Fitting a nanobody to a superoxide dismutase

How can a binder cover greasy side chains while satisfying the charges scattered among them? That is the problem on this superoxide dismutase from Bacteroidota, where hydrophobic, acidic and basic residues share one site.

Target sequence: MKIIAIDRIMPSASDERIREVVIQEAIHTWVLYSNDVIRELYFRKDRPGVVLVLECPSVGDARMLLSSFPLVKAGVIEFDIIPVGYFVPFGTLFSQDLMERLH

Starting nanobody: QVQLQESGGGLVQAGGSLTLSCAVSGLTLSNYLFGWFRQAPGKEREFVAAIDWSGGTTYYTDSVKGRFTISRDNAKNTVFLQMNSLKPEDTAVYYCAAANLLYWYFPPRAGLVDYWGQGTQVTVSS

Structure prediction before any mutation:
């Protein structure tokens, strides 16, 4: 299933803690991206932060995967997990019922 | 050696405008987020605006949105802050700042800044 993951910065995040783990975060993210675990990743342009696109068997698997991130382990960020699927209206656009309504 | 040199500070009347400049040397600019912080007397240094050198993505603190514009000139290795509709509460020392893009999850924060300029005074009279 496709998962959208969006980070949140935790209020307790300290600059020292961030500096300790940020290089490991970048390496961890690269490894997951280069192994197709993370399918897409983006830097947000409306505010600082990231958007990850994952392919996982379940929300539970996505949560376990995202919990392995160094910044998550350090309590600096959490991820909001949004399962997404096929856009149903497009699947019905060419149904026989709809095509009959058009002619 | 890394140098961030601010210029363009001064005294201006409320409602007026100023442009700050920050000349940058000694960095691979595409690896950095550049920006401005300010410090009013008796207050902590606060974030004002930032720009990613490669992508041109900009960030602003809420109190300056719509009034201040950050930009860069690749040919001059210079970051600018255009300050319009200035208010007395904008009075502060303004610091140019550079932070490594490895901090990409976070808004620019003083504790994550790698290099600071010397500062330039901006005074807005009523």
């Amino acid at each position: 299933m496709k998962i959208i993951a969006i980070d949140r910065i935790m209020p307790s995040a300290s600059d020292e803690r961030i500096r300790e783990v940020v290089i490991q975060e970048a390496i961890h993210t690269w490894v997951l991206y280069s192994n197709d675990v993370i399918r897409e990743l983006y830097f947000r342009k409306d505010r600082p932060g990231v958007v990850l696109v994952l392919e996982c068997p379940s929300v539970g698997d996505a949560r376990m995967l995202l919990s392995s991130f160094p910044l998550v382990k350090a309590g600096v960020i959490e991820f909001d997990i949004i399962p997404v699927g096929y856009f149903v209206p497009f699947g019905t656009l060419f149904s026989q019922d709809l095509m009959e309504r058009l002619h | 050696q890394v140098q961030l040199q601010e210029s363009g500070g001064g005294l201006v009347q409320a409602g007026g405008s100023l442009t700050l400049s920050c000349a940058v040397s000694g960095l691979t600019l595409s690896n950095y987020l550049f920006g401005w912080f300010r410090q009013a007397p008796g207050k902590e240094r606060e974030f004002v605006a930032a720009i990613d050198w490669s992508g041109g993505t900009t960030y602003y603190t809420d109190s300056v949105k719509g009034r201040f514009t950050i930009s860069r000139d690749n040919a001059k290795n210079t970051v600018f802050l255009q300050m319009n509709s200035l208010k007395p509460e904008d009075t502060a020392v303004y610091y140019c700042a550079a932070a490594n893009l490895l901090y990409w999850y976070f808004p620019p924060r003083a504790g994550l800044v790698d290099y600071w300029g010397q500062g330039t005074q901006v005074t807005v009279s009523s």

Residues are numbered sequentially along each chain, without an antibody numbering scheme. All structures and binding effects are computed estimates, untested by experiment. Every mutation is in the nanobody, and each mutant is compared with the working design, the best so far.

Thr57 in CDR2 touches target Lys45. In CDR3, Phe106 meets target Ile9, Ile18, Leu71 and Val76, and Leu112 meets target Asp15 and Ile18. What are T57M, F106L and L112G together likely to do to binding?

Prediction: Likely diminish it greatly. No reliable pose emerges. Shrinking two hydrophobic side chains may be responsible, though the mutations cannot be separated.

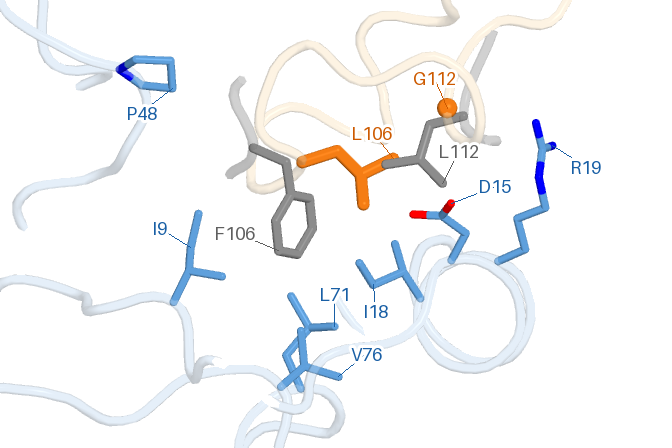
F106L and L112G overlaid on the earlier pose near target Ile9, Asp15, Ile18 and Leu71, with old side chains gray, new ones orange and target residues blue. Each close-up shows one of several predicted models, with close polar atoms joined by dashes; the text follows the consensus of the predictions, so the two can differ.

Ser30 in CDR1 has no lasting contact. In CDR3, Tyr103 lies against target Ile18, Arg19 and Val22, hydrogen bonding to the arginine, and Trp104 touches target Phe43. Is a mutant with S30G, Y103S and W104Y likely to gain or lose affinity?

Prediction: Likely to lose affinity. Its placement is uncertain, and no single mutation can be blamed.

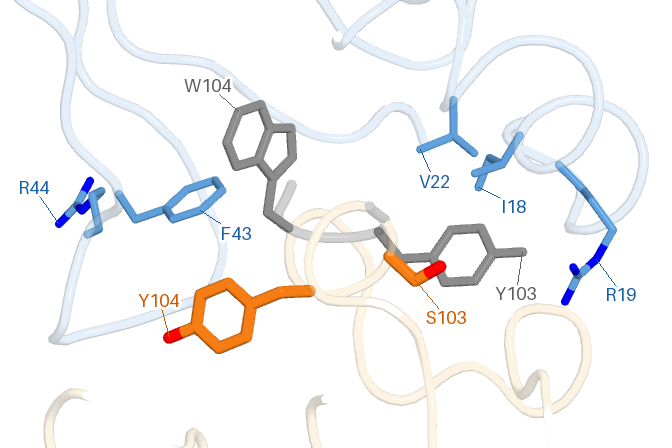
Y103S and W104Y beside target Ile18, Arg19, Val22 and Phe43.

Tyr59 in CDR2 rests against target Arg47 and Pro48. In CDR3, Arg109 bonds to the target's Ala13 backbone and Asp15, while Asp114 pairs with target Arg19. True or false: combining Y59W, R109K and D114A strengthens binding?

Prediction: False; binding weakens. The binding geometry is unresolved, though disturbed salt bridges could contribute.

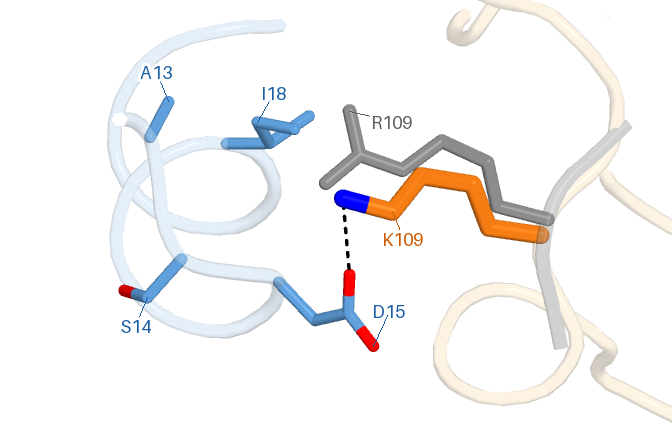
R109K near target Ala13, Ser14 and Asp15.

Tyr105 in CDR3 touches target Glu25, Val50 and Leu71. If Y105Q were made, would binding suffer?

Prediction: No, it would improve greatly. Glutamine hydrogen bonds to target Asp7 and nestles against Gly49 and Val50, its backbone bonding to that of Gly49. A slender polar side chain seems to suit this partly acidic spot better than a ring. Y105Q enters the working design.

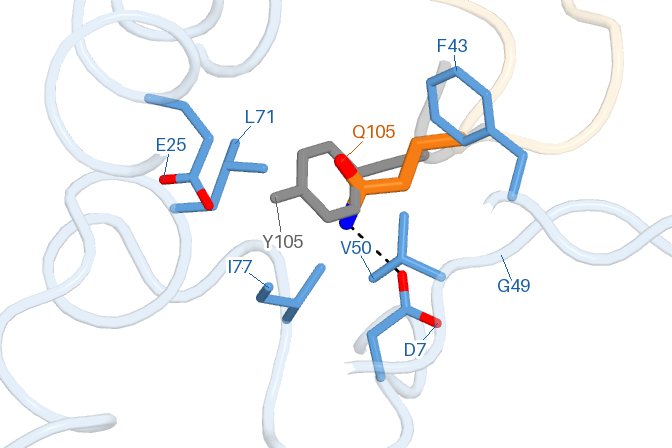
Y105Q among target Asp7, Glu25, Gly49 and Val50.

Leu102 in CDR3 grazes target Val22, Ile23 and Ala26. Does L102I give tighter, looser or the same binding?

Prediction: About the same. Isoleucine settles against target Val22 and Ile23, but these similar side chains appear interchangeable here. Leucine stays.

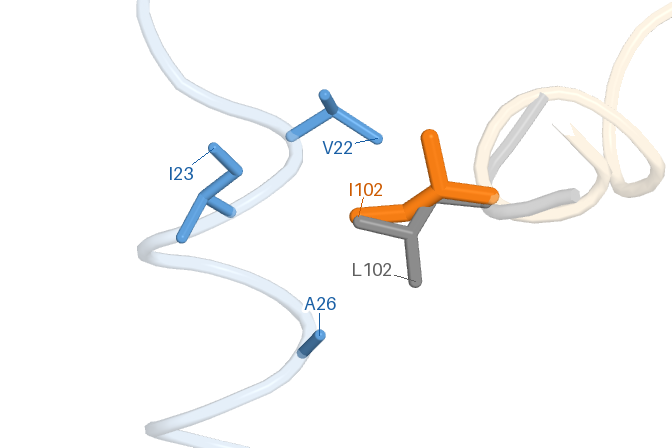
L102I beside target Val22, Ile23 and Ala26.

Tyr59 now hydrogen bonds to the backbone of target Arg44 and Arg47 and touches Arg47 and Pro48. Does Y59G compromise binding?

Prediction: Yes, it does. Glycine keeps no stable contact, and its flexibility may also loosen this part of the nanobody.

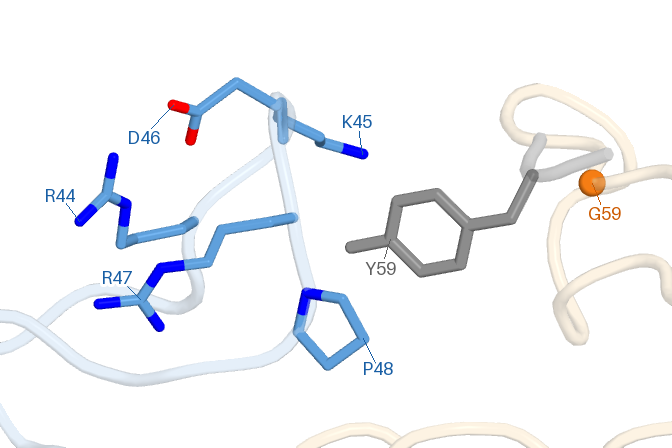
Y59G beside the target loop from Arg44 to Pro48.

Gly111 in CDR3 hydrogen bonds through its backbone to target Arg19. What is G111H likely to do to binding?

Prediction: Likely diminish it. Histidine keeps that bond and touches target Asp15, but the nanobody's Arg109 loses its bond to target Ala13. The added bulk may displace the loop.

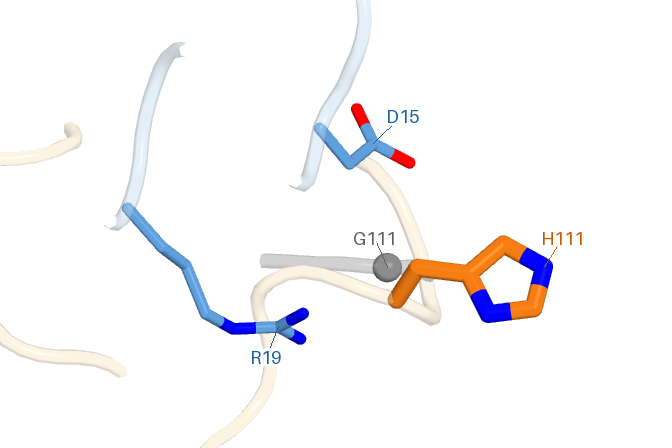
G111H next to target Asp15 and Arg19.

Trp104 leans on target Phe43. Is the W104L mutant likely to gain or lose affinity?

Prediction: Likely to gain affinity. Leucine touches the same residue, so the contacts do not explain the gain; perhaps a smaller hydrophobic group fits more easily. W104L joins Y105Q in the working design.

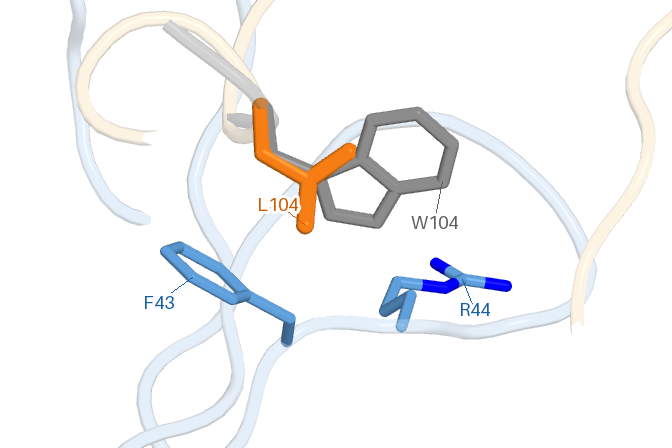
W104L near target Phe43 and Arg44.

Ala99 in CDR3 makes no persistent contact with the target. True or false: A99S strengthens binding?

Prediction: False; binding becomes much weaker. Serine makes no such contact either, leaving the loss unexplained, although a hydroxyl here might disturb the loop's shape.

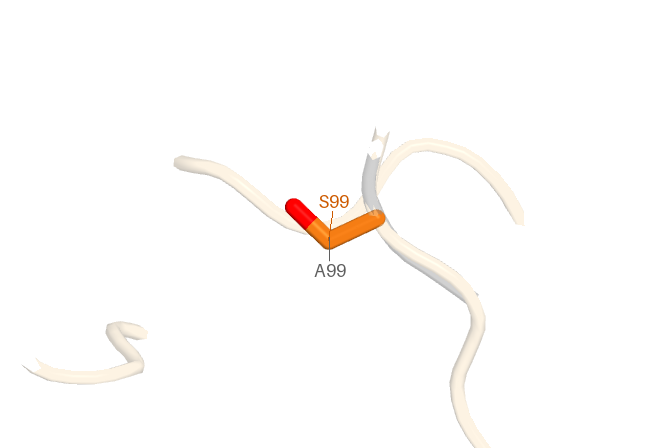
A99S, with no target residue close enough to be drawn.

Tyr103 covers target Ile18, Arg19 and Val22. If Y103A were made, would binding suffer?

Prediction: Yes, severely. Alanine loses those contacts. Nanobody Leu102 gains a contact with target Ala26, and nanobody Val113 a backbone bond to target Arg19, but these apparently cannot replace a broad ring lying across the helix.

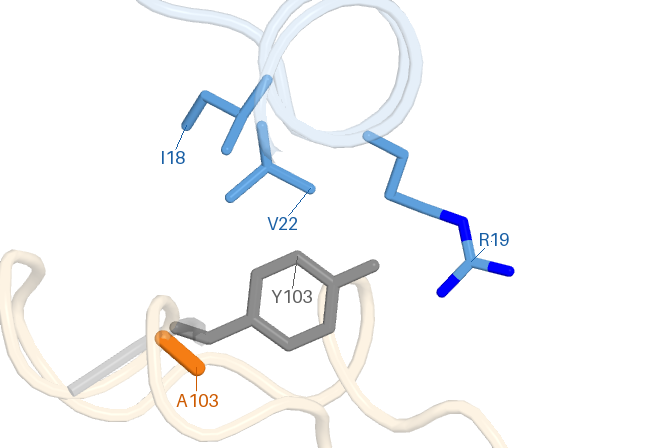
Y103A opposite target Ile18, Arg19 and Val22.

Pro108 in CDR3 brushes target Pro48, Gly111 bonds to target Arg19, and Leu112 touches target Asp15 and Ile18. Do P108V, G111L and L112H together give tighter, looser or the same binding?

Prediction: Much looser. No dependable pose is found. Crowding at position 111 would agree with G111H, but any of the three could contribute.

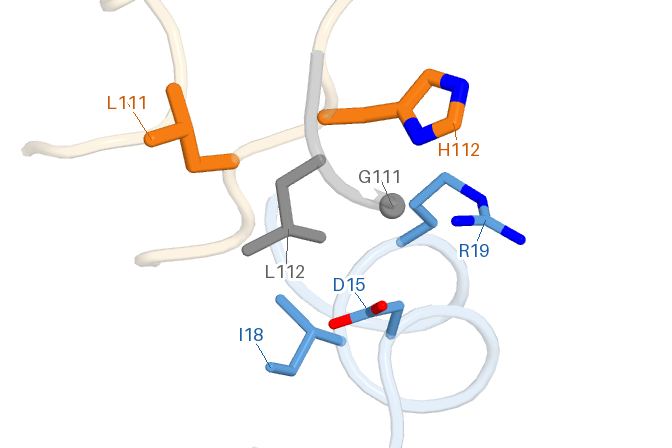
G111L and L112H overlaid on the earlier pose near target Asp15, Ile18 and Arg19.

Tyr103 spans target Ile18, Arg19 and Val22, Leu104 meets target Phe43, and Arg109 holds target Ala13 and Asp15. Does combining Y103R, L104F and R109T compromise binding?

Prediction: Yes, badly. The mutant cannot be placed with confidence. Putting positive charge near target Arg19 and removing a salt bridge are both plausible costs.

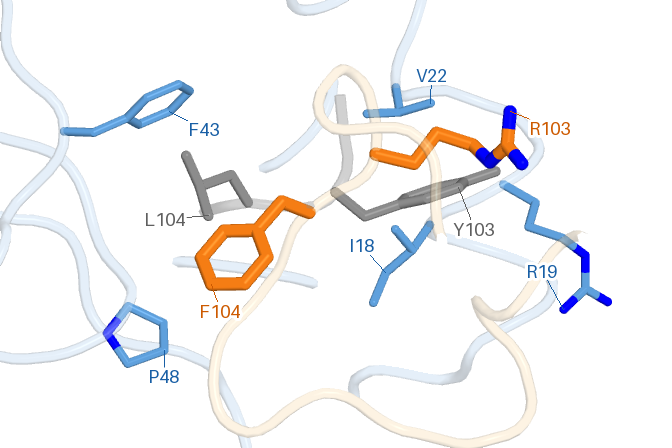
Y103R and L104F overlaid on the earlier pose near target Arg19, Val22 and Phe43.

In the current working design, Tyr59 touches only target Pro48. What is Y59D likely to do to binding?

Prediction: Likely nothing. Aspartate forms no lasting contact, so the ring seems dispensable here. The earlier glycine penalty may reflect flexibility, or the extra bonds tyrosine made then. Tyrosine stays.

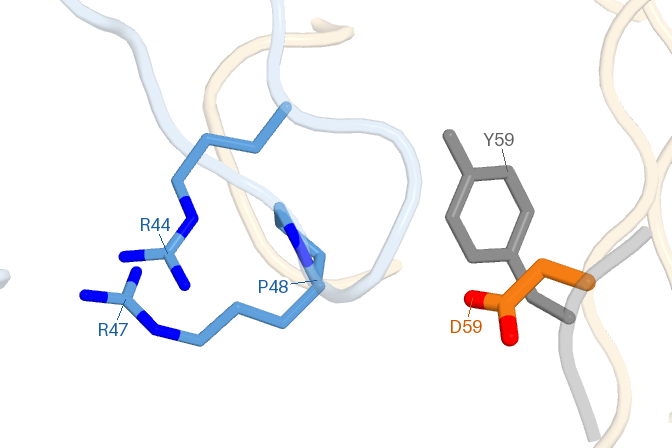
Y59D near target Arg44, Arg47 and Pro48.

Leu112 sits against target Asp15 and Ile18. Is the L112N mutant likely to gain or lose affinity?

Prediction: Likely to lose a great deal. Asparagine only skims target Asp15, Ile18 and Arg19. Nanobody Tyr103 also loses target Arg19, and nanobody Arg109 its bond to target Ala13, suggesting that leucine's hydrophobic fit steadies its neighbors.

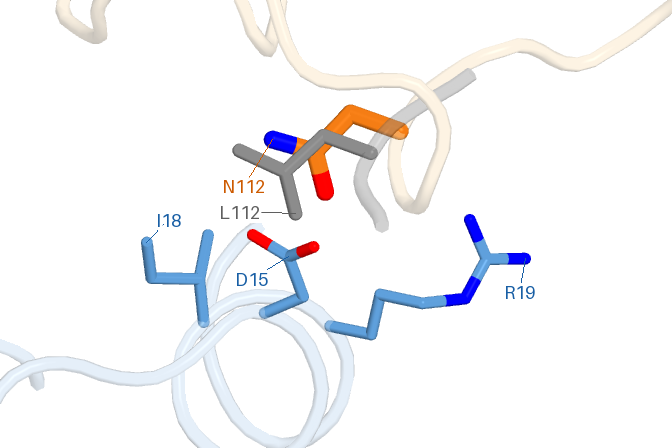
L112N beside target Asp15, Ile18 and Arg19.

Leu29 in CDR1 has no regular contact, Gln105 engages target Asp7, Gly49 and Val50, and Pro108 grazes target Pro48. True or false: combining L29S, Q105R and P108S strengthens binding?

Prediction: True, binding improves. Arg105 forms salt bridges with target Asp7 and Glu25 and touches Phe43 and Val50, while neither serine makes stable contact. Nanobody Tyr59, Arg109 and Leu112 gain contacts with target Arg44, Ile18 and Arg19, respectively. Charge pairing is an attractive explanation, but no mutant isolates it. All three mutations enter the working design.

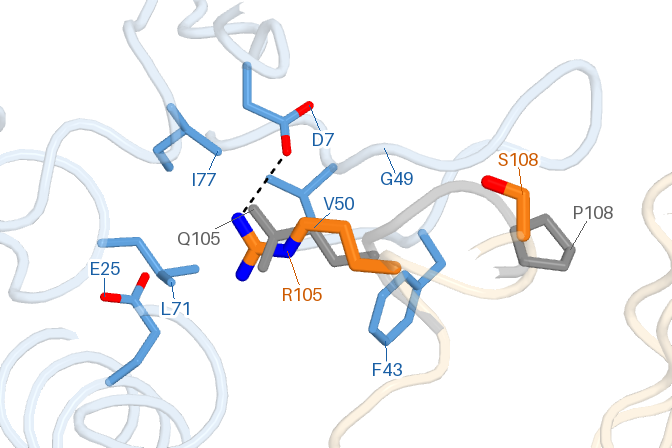
Q105R and P108S, with target Asp7, Glu25, Phe43 and Val50.

Leu112 now reaches target Asp15, Ile18 and Arg19. If L112M were made, would binding suffer?

Prediction: Yes, it would. Methionine touches the same residues, so the contacts offer no explanation; leucine's branched shape may fit better.

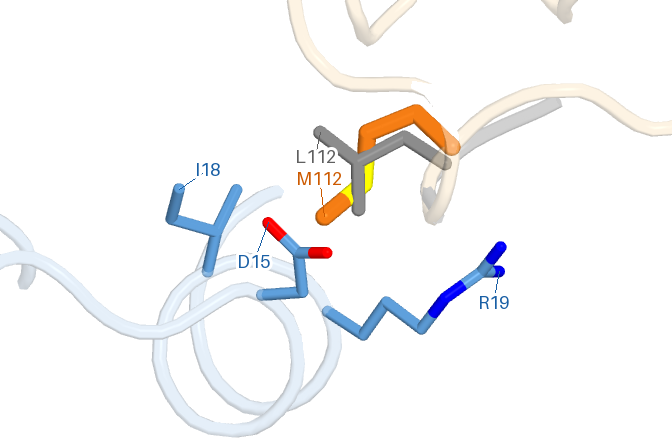
L112M beside target Asp15, Ile18 and Arg19.

Arg105 bridges target Asp7 and Glu25 and touches Phe43 and Val50. Does R105W give tighter, looser or the same binding?

Prediction: Much looser. Tryptophan hydrogen bonds to target Asp7 and touches Ile9, Phe43, Val50 and Leu71, but both salt bridges vanish. Nanobody Tyr59 loses its bond to target Arg44, and nanobody Phe106 its contact with target Leu71. Like tyrosine, this ring seems poorly suited to the spot.

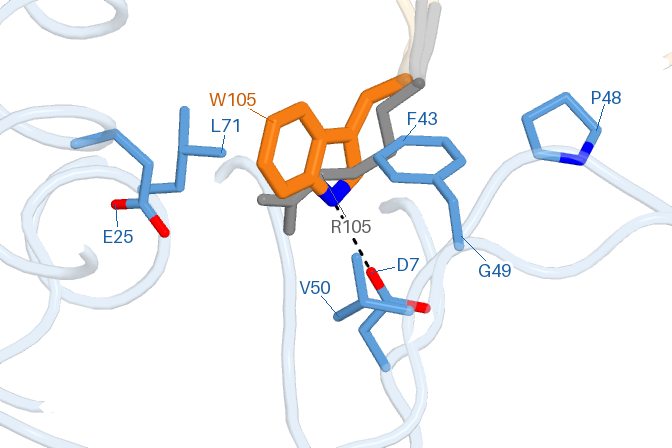
R105W among target Asp7, Glu25, Phe43, Val50 and Leu71.

The best design overall carries L29S, W104L, Y105R and P108S. It has a confidently modeled interface and is predicted to bind far better than the starting nanobody.

Final sequence: QVQLQESGGGLVQAGGSLTLSCAVSGLTSSNYLFGWFRQAPGKEREFVAAIDWSGGTTYYTDSVKGRFTISRDNAKNTVFLQMNSLKPEDTAVYYCAAANLLYLRFPSRAGLVDYWGQGTQVTVSS

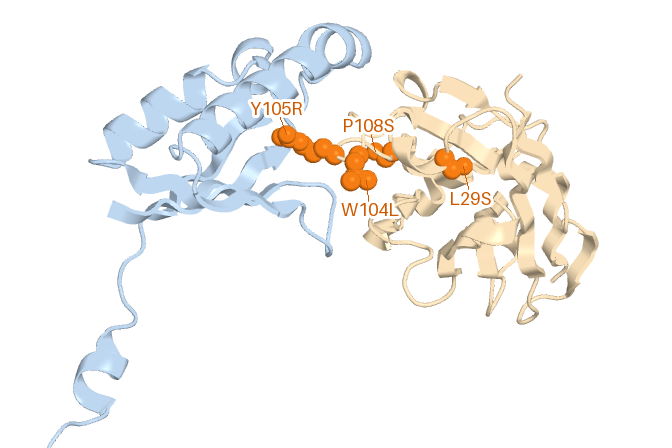
The final complex, with the target pale blue, the nanobody pale orange and side chains that differ from the start as orange spheres.

What, then, does this target want? The predictions favor an interface carried by the nanobody's CDR3: Tyr103 across the target helix, Leu112 against target Ile18, and leucine over tryptophan at 104, facing target Phe43. At 105 they favor a flexible polar side chain reaching target Asp7, with arginine also pairing with Glu25. Nanobody Phe106 covers the hydrophobic patch and Arg109 pairs with target Asp15, though neither was mutated alone.

Nanobody positions 59 and 102 appear more forgiving, accepting aspartate and isoleucine, respectively. The predictions argue against aromatic rings at 105, added bulk at 111, trimming Tyr103, replacing Leu112, glycine at 59, and serine at 99, a position that seems to matter without touching the target.